# Editing a nanobody against ErpA

The target is ErpA, an iron-sulfur cluster insertion protein from *Psychromonas ingrahamii*. The site combines strands rich in aromatic residues, a helix bearing charged side chains, and a neighbouring loop.

Target sequence: MTSEVQVEVAMPIYFSDSAANKVKGLIAEEENPNMKLRVYVTGGGCSGFSYGFTFAETANEDDTKIENAGVTLLVDPMSLQYLVGGTVDYTNGLEGSRFFVNNPNATATCGCGSSFSM

Starting nanobody: QVQLQESGGGLVQAGGSLRLSCAASGRTFSINAMGWYRQAPGKEREFVATIDYDRNTYYADSVKGRFTISRDNAKNTVYLQMNSLKPEDTAVYYCAASTDLGGSLLDPDGGFDYWGQGTQVTVSS

Backbone model:
Amino acid sequence: MTSEVQVEVAMPIYFSDSAANKVKGLIAEEENPNMKLRVYVTGGGCSGFSYGFTFAETANEDDTKIENAGVTLLVDPMSLQYLVGGTVDYTNGLEGSRFFVNNPNATATCGCGSSFSM
Amino acid sequence: QVQLQESGGGLVQAGGSLRLSCAASGRTFSINAMGWYRQAPGKEREFVATIDYDRNTYYADSVKGRFTISRDNAKNTVYLQMNSLKPEDTAVYYCAASTDLGGSLLDPDGGFDYWGQGTQVTVSS
């Protein structure tokens, strides 16, 4: 018997209320209940890696799924390594309306906030 | 896949106005930013204006106060109202769209994946 069972972090990546609520609003506007947000990492950008965001209607078998407010965030296994401990968030401000990642594991970010290095 | 079709170009006298339209078709639900670029003969393509799905806008300094970008999300169409036209505005105007939901509106060269064929605007003296 384990003397202490604590789940401090059940999710490898966080999906903020702001981002989830934005996607929920888009699902309603597009009348597409299967819409999910996908975050991924690619090579490139000013700091060596870039975050990307797109919509998906289906998950791949090996995707990690994060739920918030009835909305699903998808991450593929390769990208997950670069996102662990980070938060997918949303802003509608001076740089316009966009999704972004706040990633505590990044060692540098580009001024635009869409590129990082490890 | 997204397809873009511009319309509304033409010949106009200096001081006049034109309104450009760009209709998107295909997988349009994934579009965030739409914008206008232009290219004059012998020059590099330059940024004019962008607008995102939530209708935040950004303009090149050379067109602020004269040009207005707008969009109709239900029709997947972006517009460029061009007032007080100058001969220097003569160019082929291209519509562009981005499906990158994380792109910054302030990066005029970043994130546009889809381009129209262009429409000619000619401003005579």

Numbering is sequential along each chain, rather than by an antibody scheme. Initially, the binder's CDR1 rests Phe29 against target Glu30, Met35 and Phe55, CDR2 meets the helix and loop, and CDR3 pairs with the strands. All structures and binding effects here are computed, not measured. Each candidate modifies the working design, the best obtained so far.

## 1. D52S

Per the model, D52S probably lowers affinity. Binder Asp52, in CDR2, hydrogen-bonds to the backbone of target Ser97, whereas the serine candidate cannot be placed reliably. Serine may be too short to make that bond, and Asp52 stays.

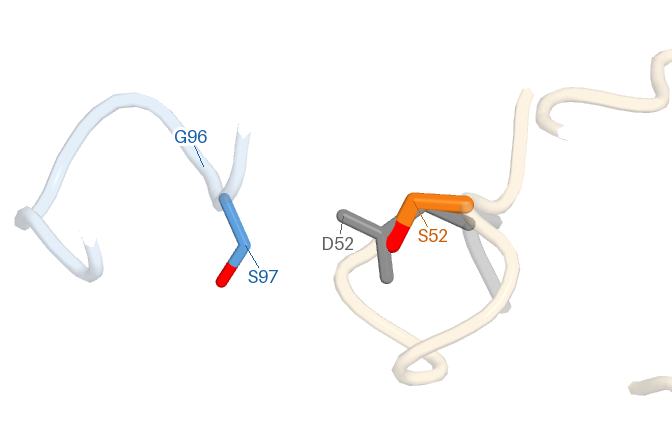
D52S beside target Gly96 and Ser97, with the old side chain gray, the new one orange and target residues blue. Each close-up shows one of several predicted models, with close polar atoms joined by dashes; the text counts only contacts that most of the models share.

## 2. D52T

With the working design as the baseline, D52T reduces predicted affinity and is discarded. The pose is again uncertain. That neither small hydroxyl residue substitutes for aspartate suggests that the carboxylate's reach or charge matters.

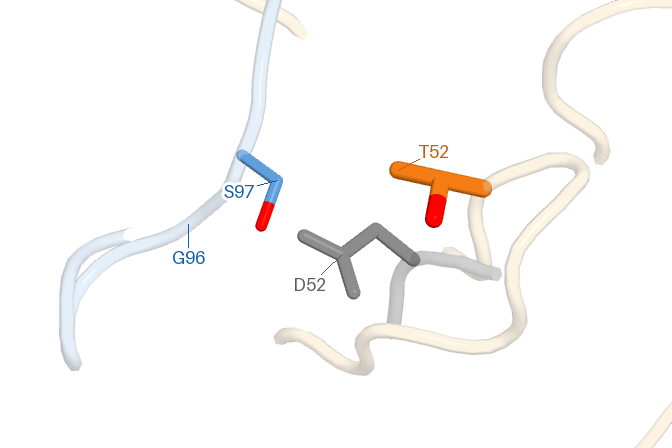
D52T beside target Gly96 and Ser97.

## 3. D100N and L106T

These CDR3 edits bring a predicted affinity gain. Binder Asp100 only grazes target Gly52 and Phe53, while Asn100 hydrogen-bonds to the latter's backbone. Binder Thr106 packs against target Glu95 as leucine did, offering that charged residue a more polar neighbour. Either edit could be responsible, and both are carried forward.

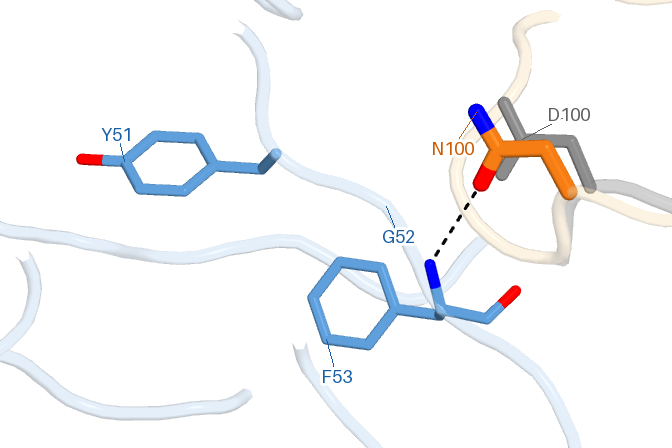
D100N with target Tyr51, Gly52 and Phe53.

## 4. R27Y and N56T

Consider R27Y with N56T: modelled affinity falls sharply, and both are dropped. Binder Arg27, in CDR1, has no lasting contact, but CDR2's Asn56 hydrogen-bonds to target Asn92 and lies against Gly96. Losing that amide is the likelier cause, although no dependable pose is available to check.

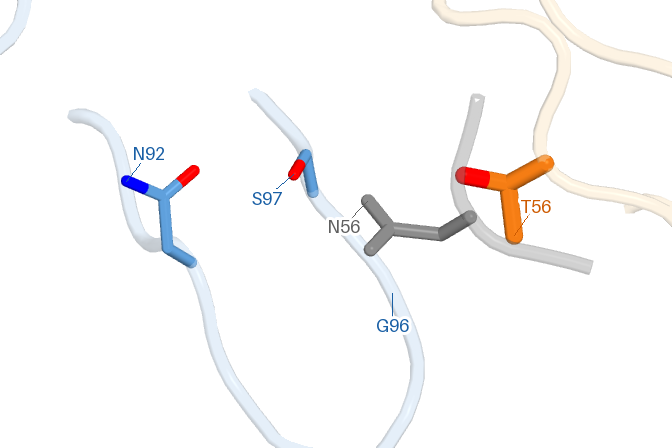
N56T with target Asn92, Gly96 and Ser97.

## 5. T99V and D107S

Following T99V and D107S, the target is expected to be bound much more weakly, so neither is kept. In CDR3, Thr99 merely brushes target Phe53 and Thr54, and Asp107 has no stable partner on ErpA. These contacts do not explain the loss, and the new pose is unresolved.

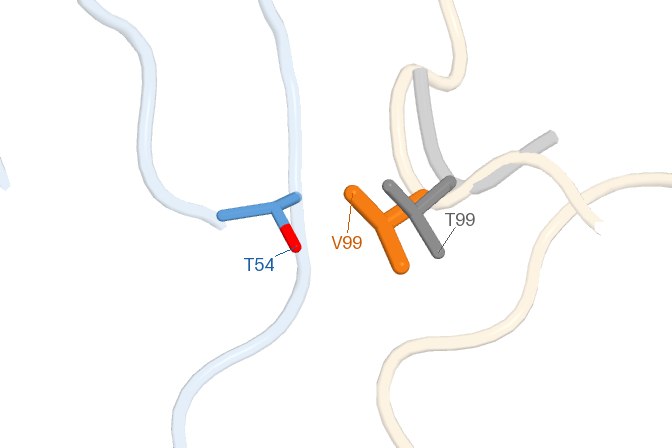
T99V beside target Thr54.

## 6. N56Q and S104E

According to the model, N56Q with S104E greatly weakens binding, and the pair is rejected. No convincing pose emerges. Glutamine's extra carbon may misalign the amide that bonds to target Asn92. Binder Ser104 lightly touches target Glu95 and Arg98, and glutamate there could repel the former.

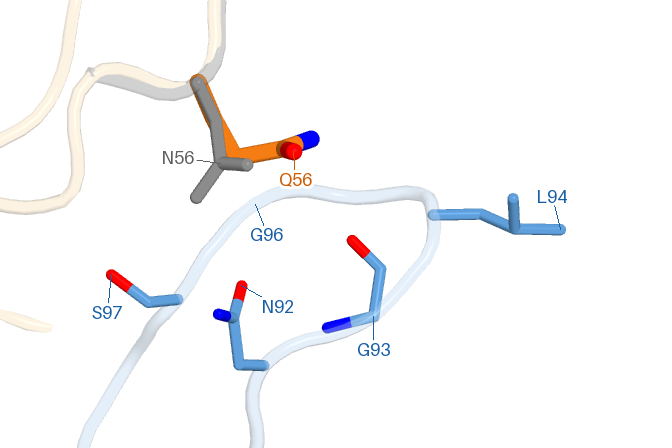
N56Q laid onto the earlier design's pose, near target Asn92, Gly96 and Ser97.

## 7. Y53R and T106G

Against the working design, Y53R with T106G lowers predicted affinity and is set aside. Binder Tyr53 lies against target Lys22 and Leu26 on the helix; arginine keeps the Leu26 contact and forms a salt bridge with target Glu30. Binder Gly106, however, gives up threonine's packing against target Glu95, which may outweigh the new bridge.

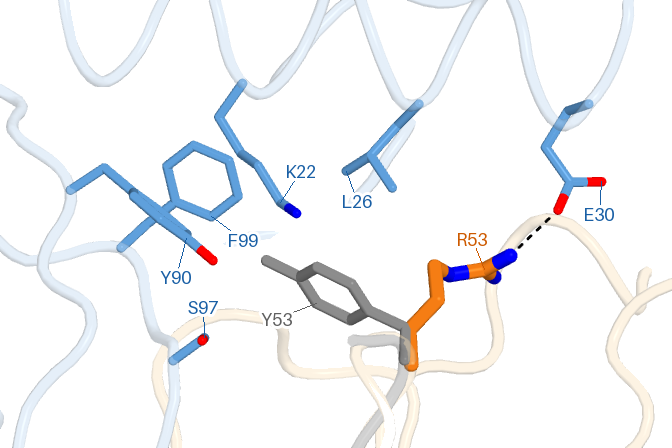
Y53R among target residues including Lys22, Leu26 and Glu30.

## 8. N100D and L101F

This pair incurs a large predicted affinity loss and is dropped. Binder Asn100 bonds to the backbone of target Phe53. Its neighbour Leu101 nestles against target Phe53, Thr54, Phe55 and Phe99, pairing backbones with Phe53 and Phe99. The candidate lacks a trustworthy pose. Since the starting design accommodates Asp100, crowding by the new aromatic ring seems the likelier cause.

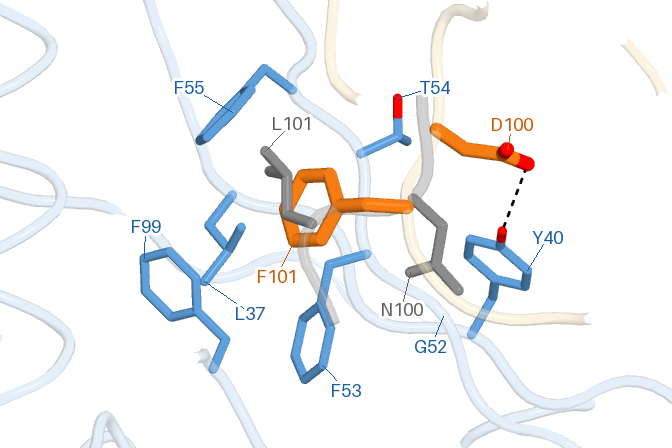
L101F and N100D among target residues including Phe53, Thr54, Phe55 and Phe99.

## 9. S30G and G103A

Take S30G with G103A: computed affinity rises, and both enter the working design. Binder position 30, in CDR1, shifts its faint contact from target Thr54 to Phe55. In CDR3, Gly103 skims target Ser97 and Arg98, and alanine only Arg98. Such marginal contacts leave the gain unexplained.

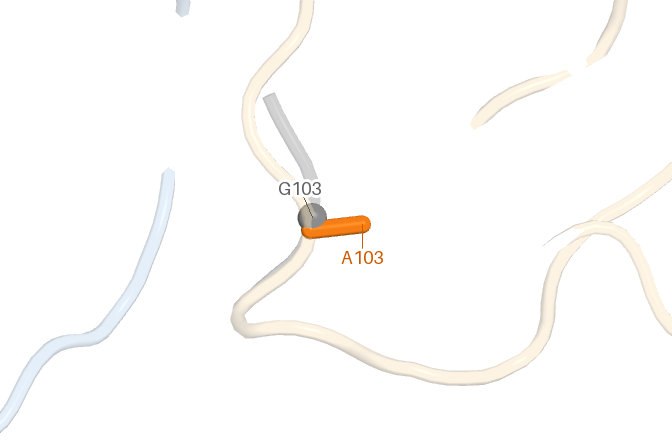
G103A, with no target residue close enough to draw.

## 10. G30L and N100L

After G30L and N100L, ErpA is predicted to be held far less tightly, and neither is retained. The pose becomes uncertain. Leucine cannot reproduce the side-chain hydrogen bond from binder Asn100 to the backbone of target Phe53, and may be too bulky where binder Gly30 approaches target Phe55.

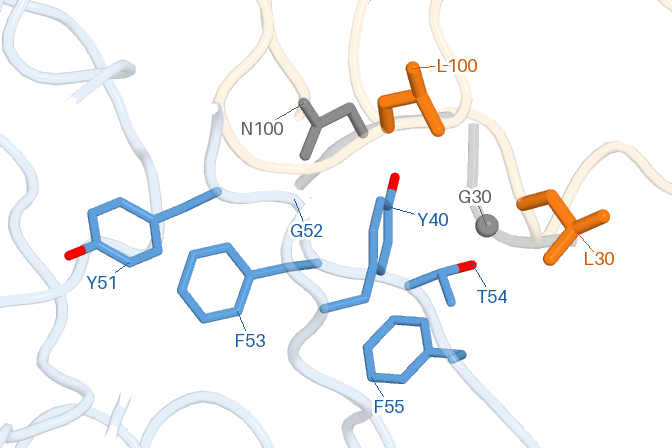
N100L and G30L laid onto the earlier design's pose, near target Gly52, Phe53 and Phe55.

## 11. A33L and Y53R

Per the model, A33L with Y53R probably boosts affinity, and both are adopted. Binder Tyr53 contacts target Leu26 and hydrogen-bonds to Glu29. Arginine preserves the Leu26 packing and forms salt bridges with target Glu29 and Glu30, complementing this acidic patch. Binder Leu105 also gains packing against target Glu95.

Binder position 33 makes no persistent contact before or after, though it could act indirectly. Unlike candidate 7, this one retains Thr106, but other differences prevent crediting any single residue.

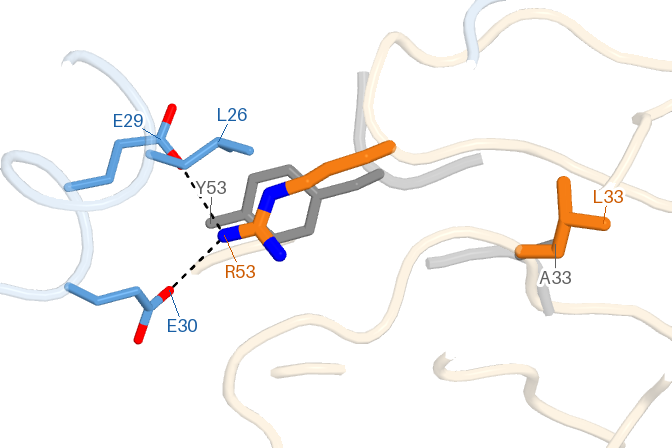
Y53R and A33L with target Leu26, Glu29 and Glu30.

## 12. G30S and N100D

These reversions keep predicted affinity near baseline, leaving the working design unchanged. Binder Ser30 still grazes target Phe55, and binder Asp100 maintains the bond to the backbone of target Phe53, although binder Arg53 loses its bridge to target Glu29. Gly30 and Asn100 thus appear dispensable in this background.

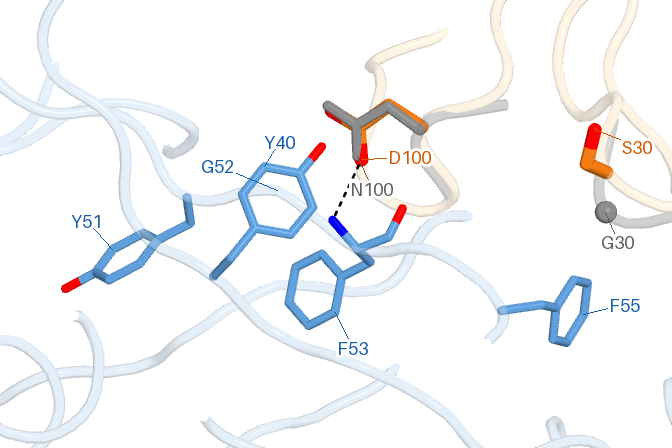
N100D and G30S near target Gly52, Phe53 and Phe55.

## 13. R55G

R55G registers a predicted affinity gain and is kept. Neither residue at this CDR2 position steadily contacts ErpA, so the effect is presumably indirect, perhaps through glycine's backbone freedom. Binder Leu105 exchanges packing against target Glu95 for a backbone-to-backbone hydrogen bond, while binder Asp52 loses a hydrogen bond to target Ser97.

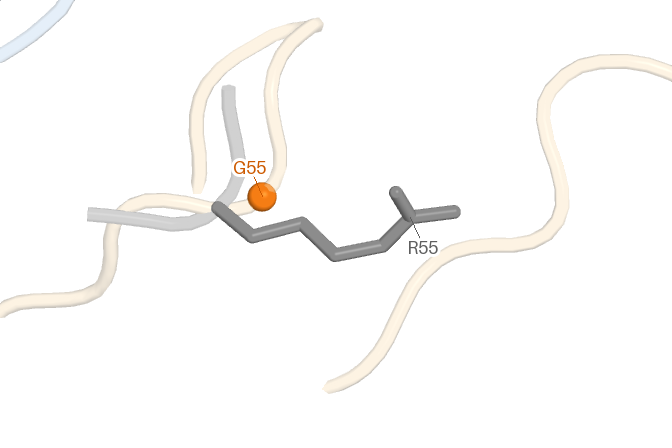
R55G, with no target residue near enough to show.

## 14. N56T and L101I

Consider N56T with L101I: modelled affinity drops steeply, and both are rejected. Binder Thr56 still touches target Gly96 but lacks the bond to Asn92. Binder Ile101 preserves backbone pairing while trading target Thr54 for Leu37, and binder Leu105 loses its hold on target Glu95 and Gly96. New contacts from binder Asn32, Asn100 and Asp107 apparently cannot compensate. Either the missing amide or isoleucine's branching could be responsible.

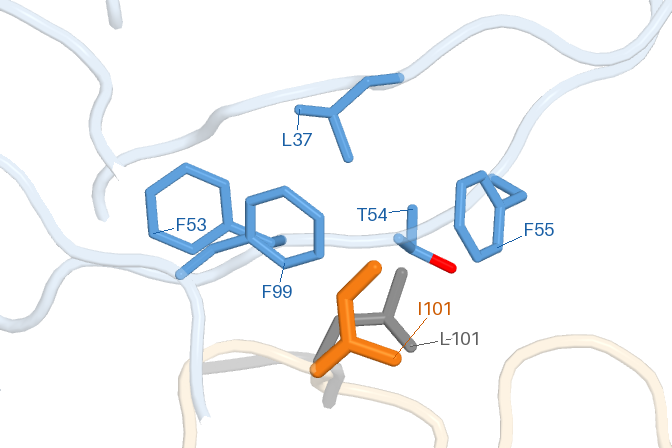
L101I with target Leu37, Phe53, Thr54, Phe55 and Phe99.

## 15. N32F and D54N

Following N32F and D54N, weaker binding is expected, so neither is adopted. Binder Asp54 forms a salt bridge with target Lys22 and hydrogen-bonds to Tyr90 and Ser97. Neutral asparagine only hydrogen-bonds to Lys22 and Tyr90, suggesting that the charge matters. Binder Phe32, like the asparagine it replaces, makes only glancing contact. Binder Asp52 regains its bond to target Ser97, but CDR3 loses backbone bonds to target Arg98 and Glu95.

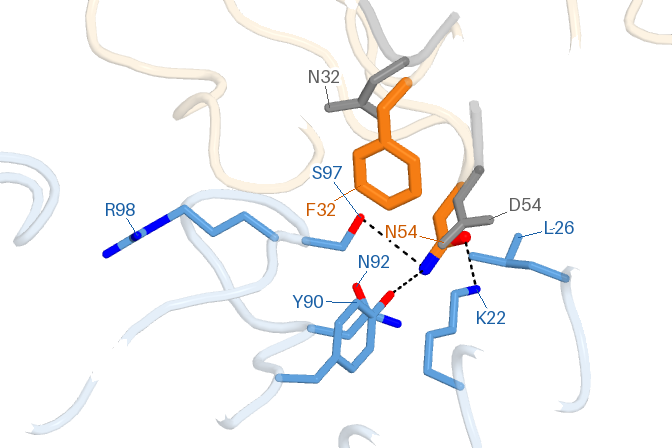
D54N and N32F among target residues including Lys22, Tyr90 and Ser97.

## 16. N56G and A103L

The model indicates that N56G with A103L lowers affinity, and the working design stands. Glycine removes binder Asn56's contacts with target Asn92 and Gly96, a plausible cause. Binder Leu103, like alanine, only brushes target Arg98, and added packing of binder Leu105 against target Glu95 seems insufficient to compensate.

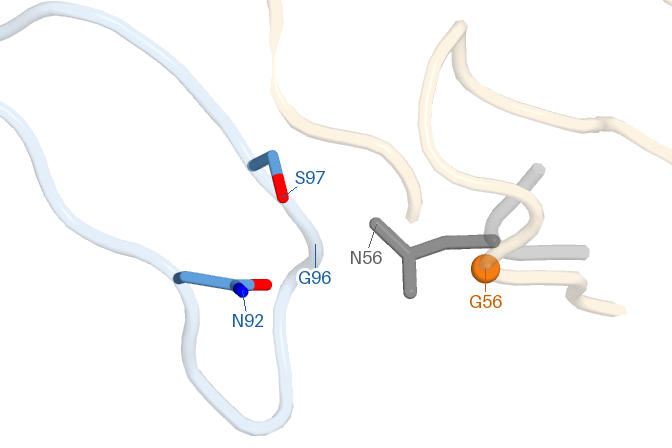
N56G with target Asn92, Gly96 and Ser97.

## The final design and what ErpA favors

The best design overall is candidate 13, carrying S30G, A33L, Y53R, R55G, D100N, G103A and L106T. It is predicted to bind far better than the starting nanobody, with a confidently modelled interface.

Final sequence: QVQLQESGGGLVQAGGSLRLSCAASGRTFGINLMGWYRQAPGKEREFVATIDRDGNTYYADSVKGRFTISRDNAKNTVYLQMNSLKPEDTAVYYCAASTNLGASLTDPDGGFDYWGQGTQVTVSS

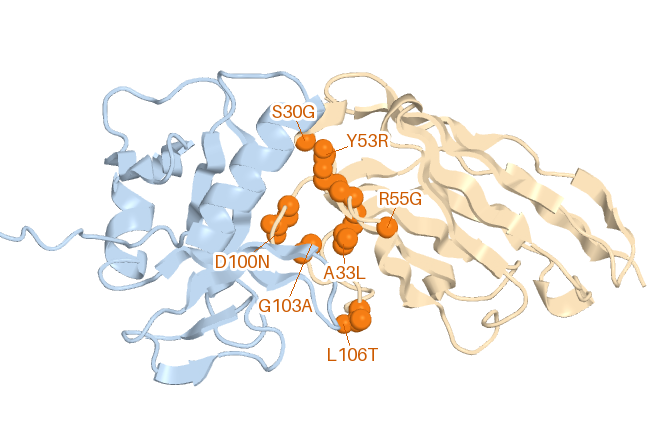
The final complex, with the target pale blue, the binder pale orange and side chains that differ from the start as orange spheres.

In CDR3, the predictions favor Leu101 against the target's aromatic strands, its backbone paired with target Phe53 and Phe99. Hydrogen bonds surround this anchor: binder Asn100 reaches target Phe53, binder Gly102 reaches target Arg98, and binder Ser104 and Leu105 reach target Glu95. Aspartate can also serve at position 100. In CDR1, Phe29 adds packing against target Met35, Phe55 and Glu57, although no edit tests it.

In CDR2, they favor matched charges and polar groups of suitable length. Binder Asp54 pairs with target Lys22, binder Arg53 with target Glu30, binder Asp52 with the backbone of target Ser97, and binder Asn56 with target Asn92. Glycine is preferred to arginine at position 55.

The predictions discourage serine or threonine at binder position 52. With less certainty, because the edits come in pairs, they also discourage replacing Asn56 or Leu101, neutralizing Asp54, removing the side chain at 106, placing leucines at 30 and 100, or combining T99V with D107S.